# A minibinder against ribosome maturation factor RimM

The starting design was a 65-residue minibinder, an N-terminal strand followed by three helices, set against ribosome maturation factor RimM from Pseudomonadota. All structures and effects on binding described here came from computer prediction, not experiment.

Target sequence: MNKKIPIAKVISAFGIKGEVKLAVYSKEPQKIEKYQLFYASGDLLKLKFSNKNKTVIGSANGDPMMIAKIDGVDDRNKAEELRGIEIFTERDNFSKTKKNEFYYVDLVGLDVLNMNSQKIGKVINVYDYGAGGVIEVEFLLETLPKDYQRIENFPFKNAIFPEVNLAENFIMIDLLEGLLL

Starting design: MNNIFKEDSLGSLILWAFLRSQRGKRSFEEYLESALKKFGGKLSEEDKKYEQFFAEKYKEQKKNQ

Structure prediction before any mutation:
């Protein structure tokens, strides 16, 4: 089962009562308080956000930061032991998306098919700095299209990616002439 | 990592143009103009702020060369 995915990272201890500063991998970080959360070991993790009105207190590499109290972490020494750990959740906790909206975790690892349904690559990463996304594809072709490198970035546009099929684990690409001039 | 990723945002063209300019032969502005011509669209005021951000980053990189 690959249902558990990282949702937050402990950045540092906060204060002396065992609170931690978290970078939350979500644009709606408050929602994770209601999720079933796990340590990397698979053990259950319970937290409550303790910053005023549960508002974002800053960001780390584009991820909202929050202050949290984790059950069983009652002093600064214990909180400092957690620096750098990731917190995991089940994929099923994510909100249902609209038709043209996808979670990043659902796109990474998709097979990339050409318009003839032949596998020609894989999605290896996605990038989004707040206004729109770019899909990074690693091509598995022996011979690459003209002006293409083994790893290429594409804007996430319907004209380039006319079909995303999560159930069958593929994304279709239309390799438009002249895109990468 | 767990953010929602929308298809057909004009911001995707802006981000792509910036990334492409880091290793291609054209400037950020040239790649963005080409992408807008190919895929159509007019930048909203919000898109223009995003474009300005990357245009400034591109200029900063050229100054540090």
């Amino acid at each position: 089962m690959n249902k558990k995915i990282p949702i937050a990272k402990v950045i540092s201890a906060f204060g002396i009562k065992g609170e931690v500063k978290l970078a939350v991998y979500s644009k709606e970080p408050q929602k994770i308080e209601k999720y079933q959360l796990f340590y990397a070991s698979g053990d259950l993790l319970k937290l409550k956000f303790s910053n005023k009105n549960k508002t974002v207190i800053g960001s780390a590499n584009g991820d909202p930061m929050m202050i949290a109290k984790i059950d069983g972490v009652d002093d600064r020494n214990k909180a400092e032991e957690l620096r750098g750990i990731e917190i995991f959740t089940e994929r099923d906790n994510f909100s249902k998306t609209k038709k043209n909206e996808f979670y990043y975790v659902d796109l990474v690892g998709l097979d990339v098919l050409n318009m003839n349904s032949q596998k020609i690559g894989k999605v290896i990463n996605v990038y989004d700095y707040g206004a729109g996304g770019v899909i990074e594809v690693e091509f598995l072709l022996e011979t690459l299209p003209k002006d293409y490198q083994r790893i290429e970035n594409f804007p996430f546009k319907n004209a380039i990616f006319p079909e995303v099929n999560l159930a069958e684990n593929f994304i279709m690409i239309d390799l438009l002439e002249g895109l990468l001039l | 990592m767990n953010n929602i990723f929308k298809e057909d945002s004009l911001g995707s063209l802006i981000l792509w143009a910036f990334l492409r300019s880091q290793r291609g032969k054209r400037s950020f502005e040239e790649y963005l103009e080409s992408a807008l011509k190919k895929f159509g669209g007019k930048l909203s005021e919000e898109d223009k702020k995003y474009e300005q951000f990357f245009a400034e980053k591109y200029k900063e990189q050229k100054k540090n060369q």

The binder's strand paired with the target strand carrying F102 and Y104, and the following loop ran past target residues F156 to N158. The first helix lay across the target's Y127, V134 and P155, the second reached its C-terminal tail, and the third met its Y129. Each variant was made from the working design, the best so far, and compared with it. Residues numbered above 65 always belong to the target.

## The N-terminal strand and its surroundings

The first variant, M1E with L15F, left predicted binding about the same. Glutamate gave up the binder methionine's contact with target Y25. In the first helix, phenylalanine met the same Y127, Y129 and V134 as leucine had, so this hydrophobic patch seemed to accept a ring without rewarding it. The starting design remained the working design.

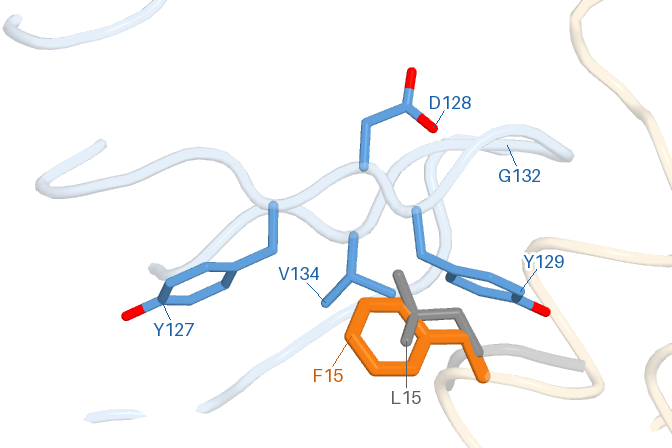
L15F beside target Y127, Y129 and V134, with the old side chain gray, the new one orange and target residues blue. These views use one predicted model apiece and draw its polar contacts as dashes; the discussion ignores those that don't recur across predictions.

N2S with F39Y made no clear difference to predicted binding and was not kept. Serine traded the binder asparagine's hydrogen bond to the backbone of target P6 for bonds to target Y25. In the second helix, the more polar tyrosine kept K157 and I160 but exchanged A159, L176 and L179 for L181.

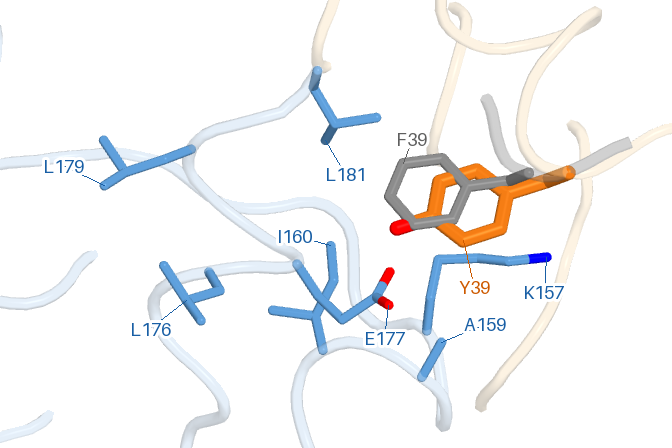
F39Y among target K157, I160, L176, L179 and L181.

Predicted binding also held level with M1Y and E7V, which were dropped. The tyrosine lay against target I5 and P6 instead of target Y25. In the binder's loop, valine lost glutamate's hydrogen bond to N158 but kept the backbone bond to N100, which needs no particular side chain, and added contact with F102.

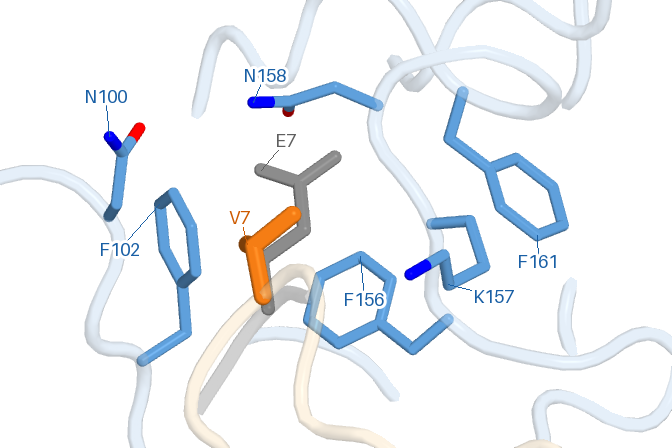
E7V near target N100, F102, F156 and N158.

M1Q with N2E had little predicted effect and was set aside. Binder residue 1 now only grazed target Y25, while residue 2 left target P6, Y25 and F94 and just brushed Y103. The original contacts at the binder's tip thus appeared to contribute little.

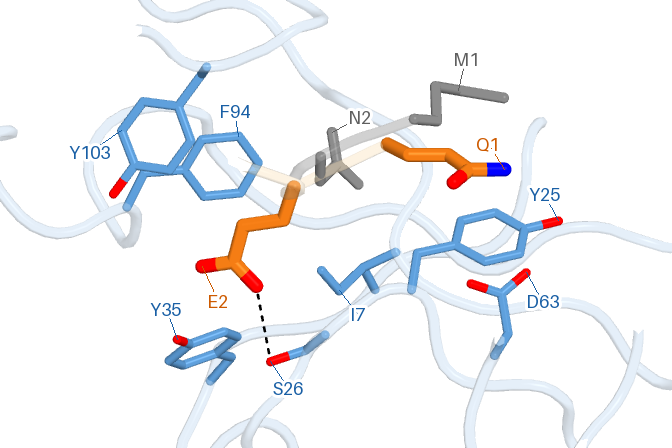
M1Q and N2E near target Y25, F94 and Y103.

With M1K and N2Q, predicted binding was unchanged, as was the working design. Lysine made only glancing contacts in place of methionine's packing, and glutamine retained F94 alone of asparagine's partners. A positive charge at the tip fared much as a negative one had.

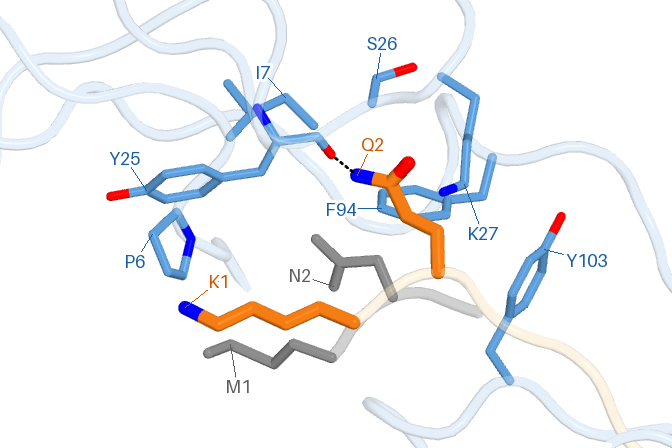
M1K and N2Q near target P6, Y25 and F94.

M1Q with F5P gave about the same predicted binding and was not adopted. Binder F5 had hydrogen-bonded to the F102 backbone and sat in a largely hydrophobic pocket including Y104, L107, V126 and F156. Proline, which has no amide hydrogen for strand pairing, lost that bond and was left skimming the surface, as was the glutamine. The contacts do not explain why so large a loss was tolerated.

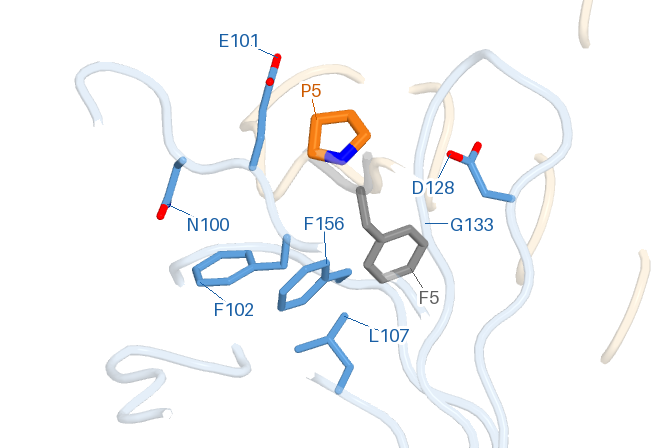
F5P beside target F102, L107 and F156.

N2Y with I4W was neutral for predicted binding and went no further. Tyrosine extended asparagine's contacts to target I5, I7 and V105, and tryptophan kept isoleucine's E101 and Y103 while swapping T97 for target K27. Covering more surface with aromatic rings brought no evident benefit here.

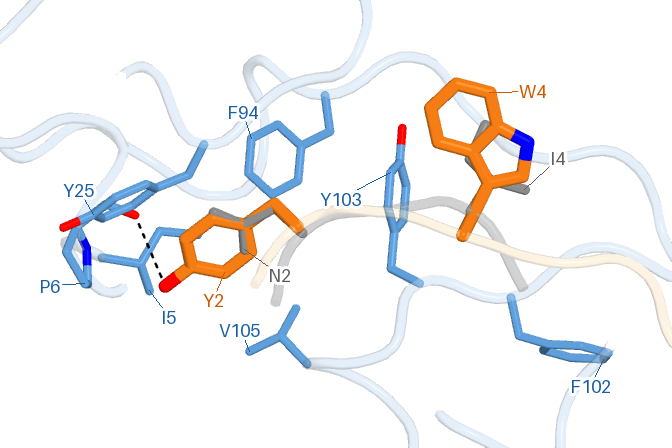
N2Y and I4W near target I5, Y25, F94 and Y103.

## The connecting loop and the helical face

E7V with D8M was predicted to impair binding and was discarded. Valine again kept the backbone bond to N100. Binder D8 had formed a salt bridge with K157 and hydrogen bonds to the backbones of F156 and N158, all of which methionine lost. Since E7V had been tolerated alongside M1Y, losing the aspartate was the likelier cause, though D8M was never tried alone.

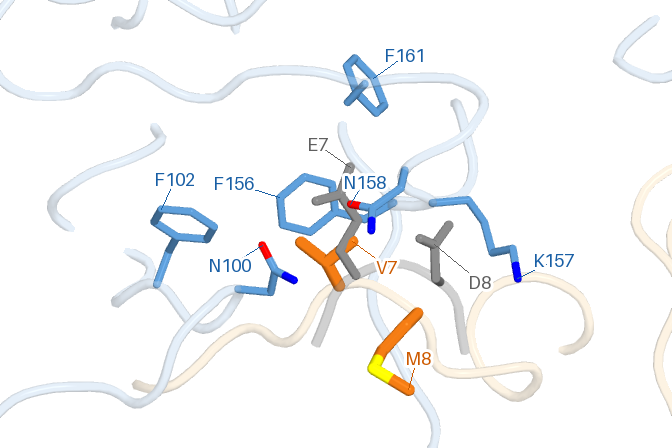
E7V and D8M beside target F156, K157 and N158.

L13H with L19K, both in the first helix, neither strengthened nor weakened predicted binding, so neither was retained. Histidine preserved leucine's contacts with P155 and K157 and added a hydrogen bond to the latter. Lysine moved from V134 to Y127 and N153. Both sites evidently had room for polar groups.

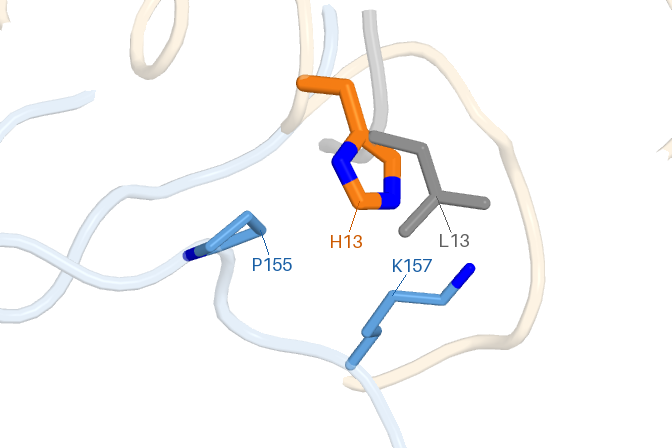
L13H against target P155 and K157.

Pairing N2Y with R23H left the prediction about where it was, and the working design stood. Tyrosine again spread over target I5, I7, Y25 and F94. Histidine kept the binder arginine's hydrogen bond to Q149 but not its salt bridge with E152, suggesting that this ion pair was dispensable.

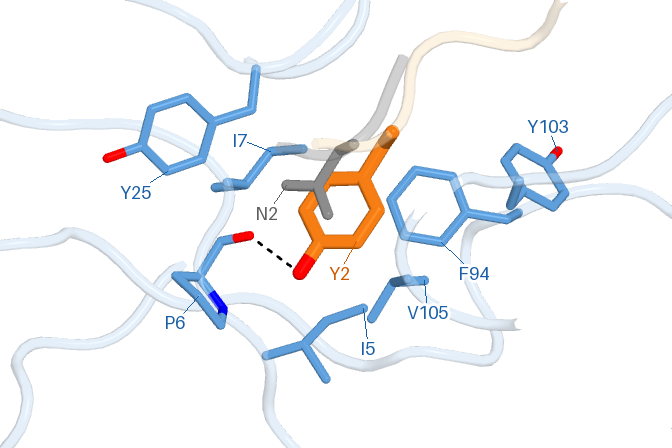
N2Y among target I5, I7, Y25 and F94.

For L15K with F54M, predicted binding was weaker, and the pair was rejected. Lysine kept Y129 and V134 but lost leucine's contact with Y127, while methionine in the third helix lost phenylalanine's hold on Y129. A charge on this hydrophobic patch, the missing aromatic contact, or both could have been responsible.

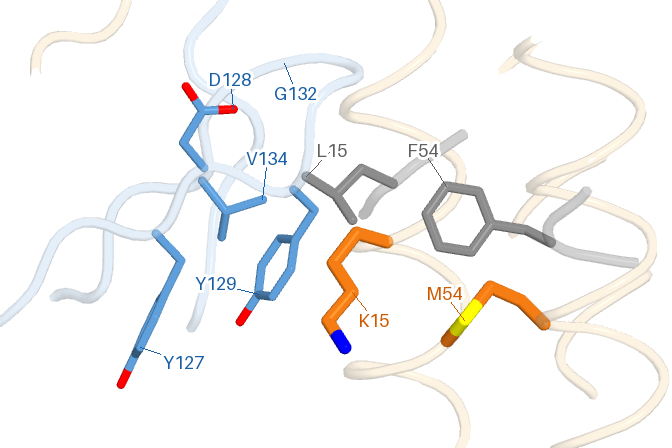
L15K and F54M near target Y127, Y129 and V134.

R23N with K38A barely altered predicted binding and was not carried forward. Asparagine lost arginine's links to both Q149 and E152. Alanine touched L179 in place of lysine's contact with L176 and hydrogen bond to E177. Neither long basic side chain of the binder seemed essential.

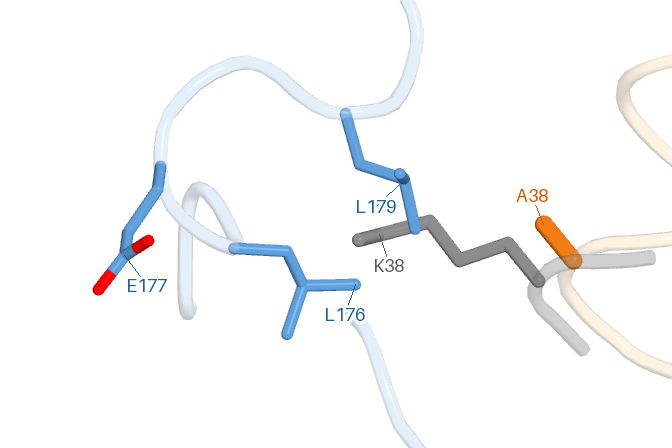
K38A near target L176, E177 and L179.

## The strand and loop along F102 and F156

N3I with R26W was predicted to improve binding, and became the working design. Tryptophan, in the loop after the first helix, lost arginine's contact with L181 and found no steady partner. Isoleucine lay against E101 and Y103, whereas asparagine had paired with the Y104 backbone.

The binder's strand had slipped by one residue: N2 now bonded to Y104, and I4 took over both the bond to F102 and the pocket from F5. Isoleucine favors strands and may have stabilized this register. However, a similar slip at N2 had appeared in variants that brought no gain, and neither change was tested alone.

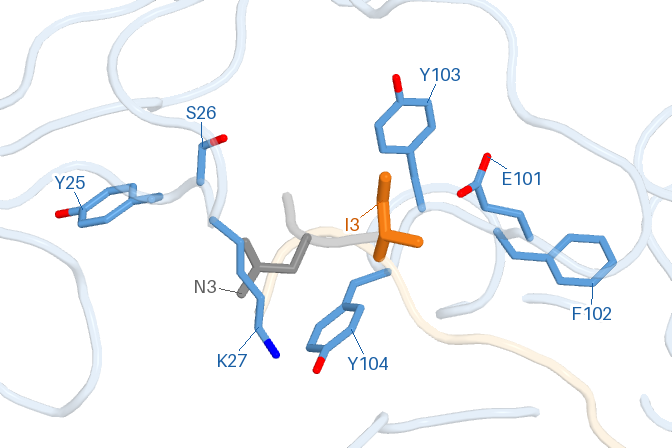
N3I beside target E101, Y103 and Y104.

Predicted binding was stronger again with I4V and F5K, and both were carried forward. Valine kept isoleucine's backbone bond to F102 and its contacts with Y104, V126 and F156, shedding some packing against F102 and G133. Binder residue 5, now outside the pocket, touched E101 both before and after. Lysine plausibly suited that acidic neighbor better than phenylalanine, although no salt bridge appeared and the two contributions could not be separated.

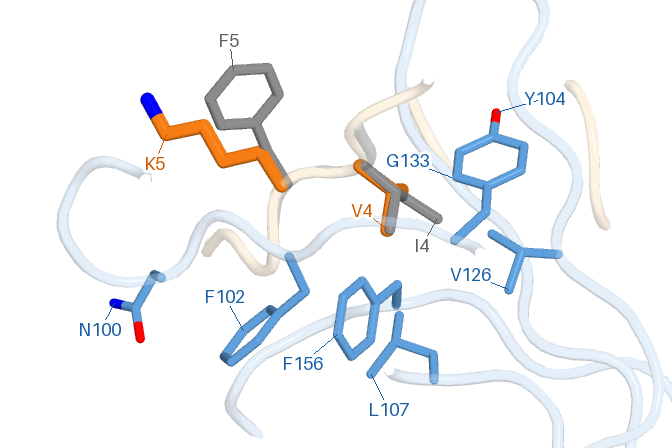
I4V and F5K near target F102, Y104, V126 and F156.

E7S with R20K was also predicted to strengthen binding, giving a new working design. In the shifted register, binder residue 7 bonded to F156 and N158 through its backbone, and serine did so just as glutamate had. In the first helix, arginine had only brushed D147, L180 and L181, whereas lysine formed a salt bridge with E152. That pairing offered one explanation, though an E152 bridge from binder R23 had seemed dispensable and serine may have contributed.

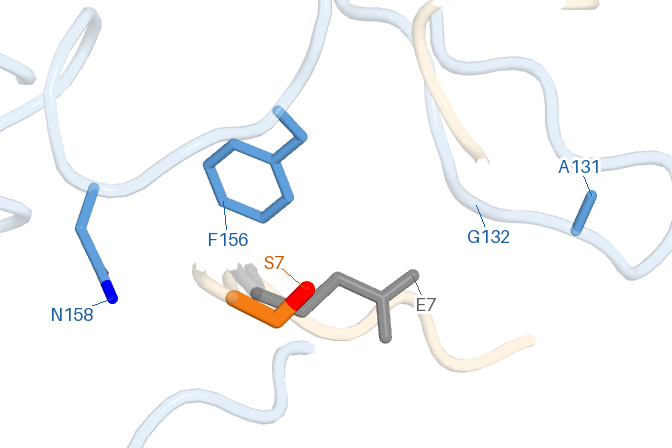
E7S beside target F156 and N158.

## The C-terminal tail and the target's loops

A35S with K38F, in the second helix, produced no appreciable shift in predicted binding and was left behind. Binder residue 35 had no steady target contact as either alanine or serine. Phenylalanine widened lysine's contact with L179 to the whole stretch from L176, but extra packing against this tail apparently counted for little.

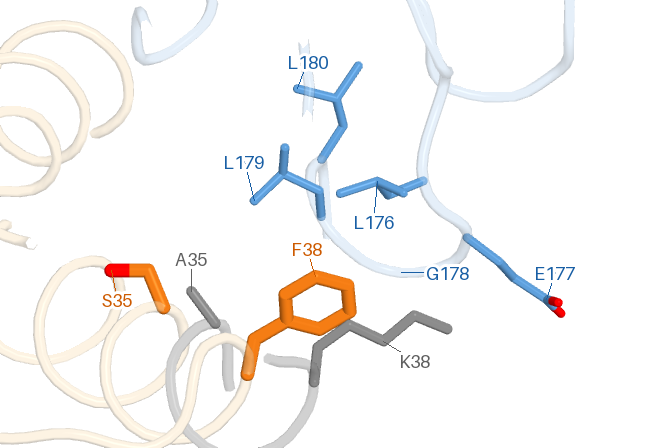
A35S and K38F near target L176 to L179.

K6A with Y50F was predicted to impair binding severely, and was not kept. In this working design, binder K6 reached along F156, K157, N158, F161 and V164, hydrogen-bonding to N158 and the F161 backbone. Alanine retained only F156 and the backbone bond to N100, and binder S7 and D8 also lost bonds to N158. In the third helix, phenylalanine kept tyrosine's contact with A131 and exchanged G130 for Y129. The loosened loop pointed to K6A as the main cause, though the changes were only tested together.

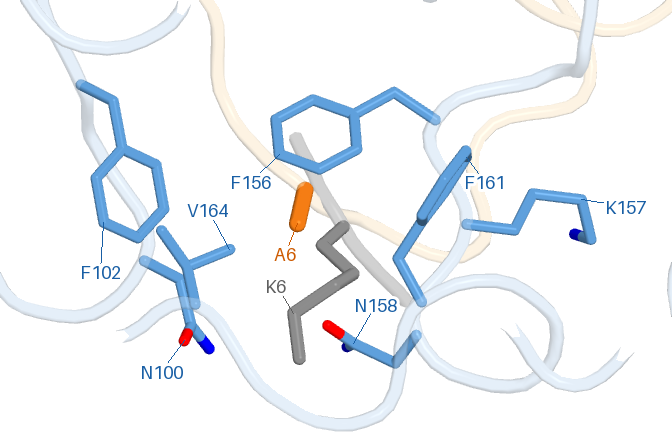
K6A among target F156, N158, F161 and V164.

N2L with L10F left predicted binding essentially unchanged and was not taken up. Leucine kept asparagine's backbone pairing with Y104 and added contact with target Y25. At the start of the first helix, phenylalanine grazed K157 just as leucine had, giving its larger ring little to do.

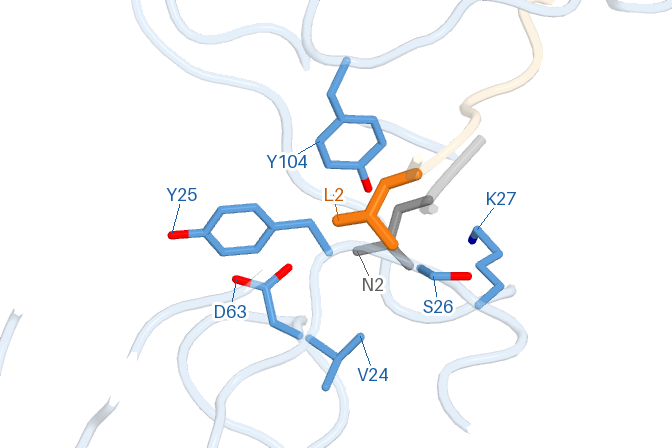
N2L beside target Y25 and Y104.

## The resulting interface

The best design carried N3I, I4V, F5K, E7S, R20K and R26W. Its predicted binding was far stronger than that of the starting design, and its interface was modelled with confidence.

Final design: MNIVKKSDSLGSLILWAFLKSQRGKWSFEEYLESALKKFGGKLSEEDKKYEQFFAEKYKEQKKNQ

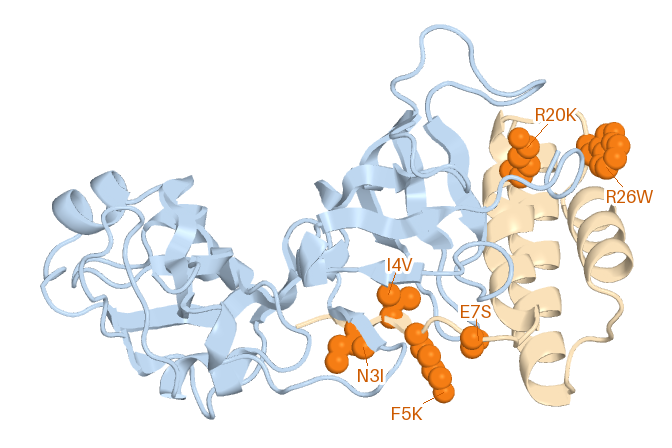
The whole final complex, with the target pale blue, the binder pale orange and side chains that differ from the start as orange spheres.

The predictions favored a binder strand paired with the target's N100, F102 and Y104. In the final register, that meant branched hydrophobic residues at binder position 3, against Y103, and position 4, in the pocket of Y104, V126 and F156, with lysine at position 5 beside E101. Position 6 appeared to need a long side chain with a hydrogen-bonding tip, such as lysine, to reach N158 and F161. Small polar residues at positions 7 and 8 suited the backbone around K157 and N158.

On the helices, the favored design kept a hydrophobic residue at position 15 and an aromatic one at 54 against the Y129 patch, with lysine at 20 facing E152. Binder W16 lay against P155 from start to finish, but its importance was never tested.

Within the limits of paired changes, the predictions argued against truncating binder K6, replacing D8 with a hydrophobic residue, or combining a charge at 15 with loss of the ring at 54. Added bulk at the binder's tip or against the target's tail made more contact without improving predicted binding.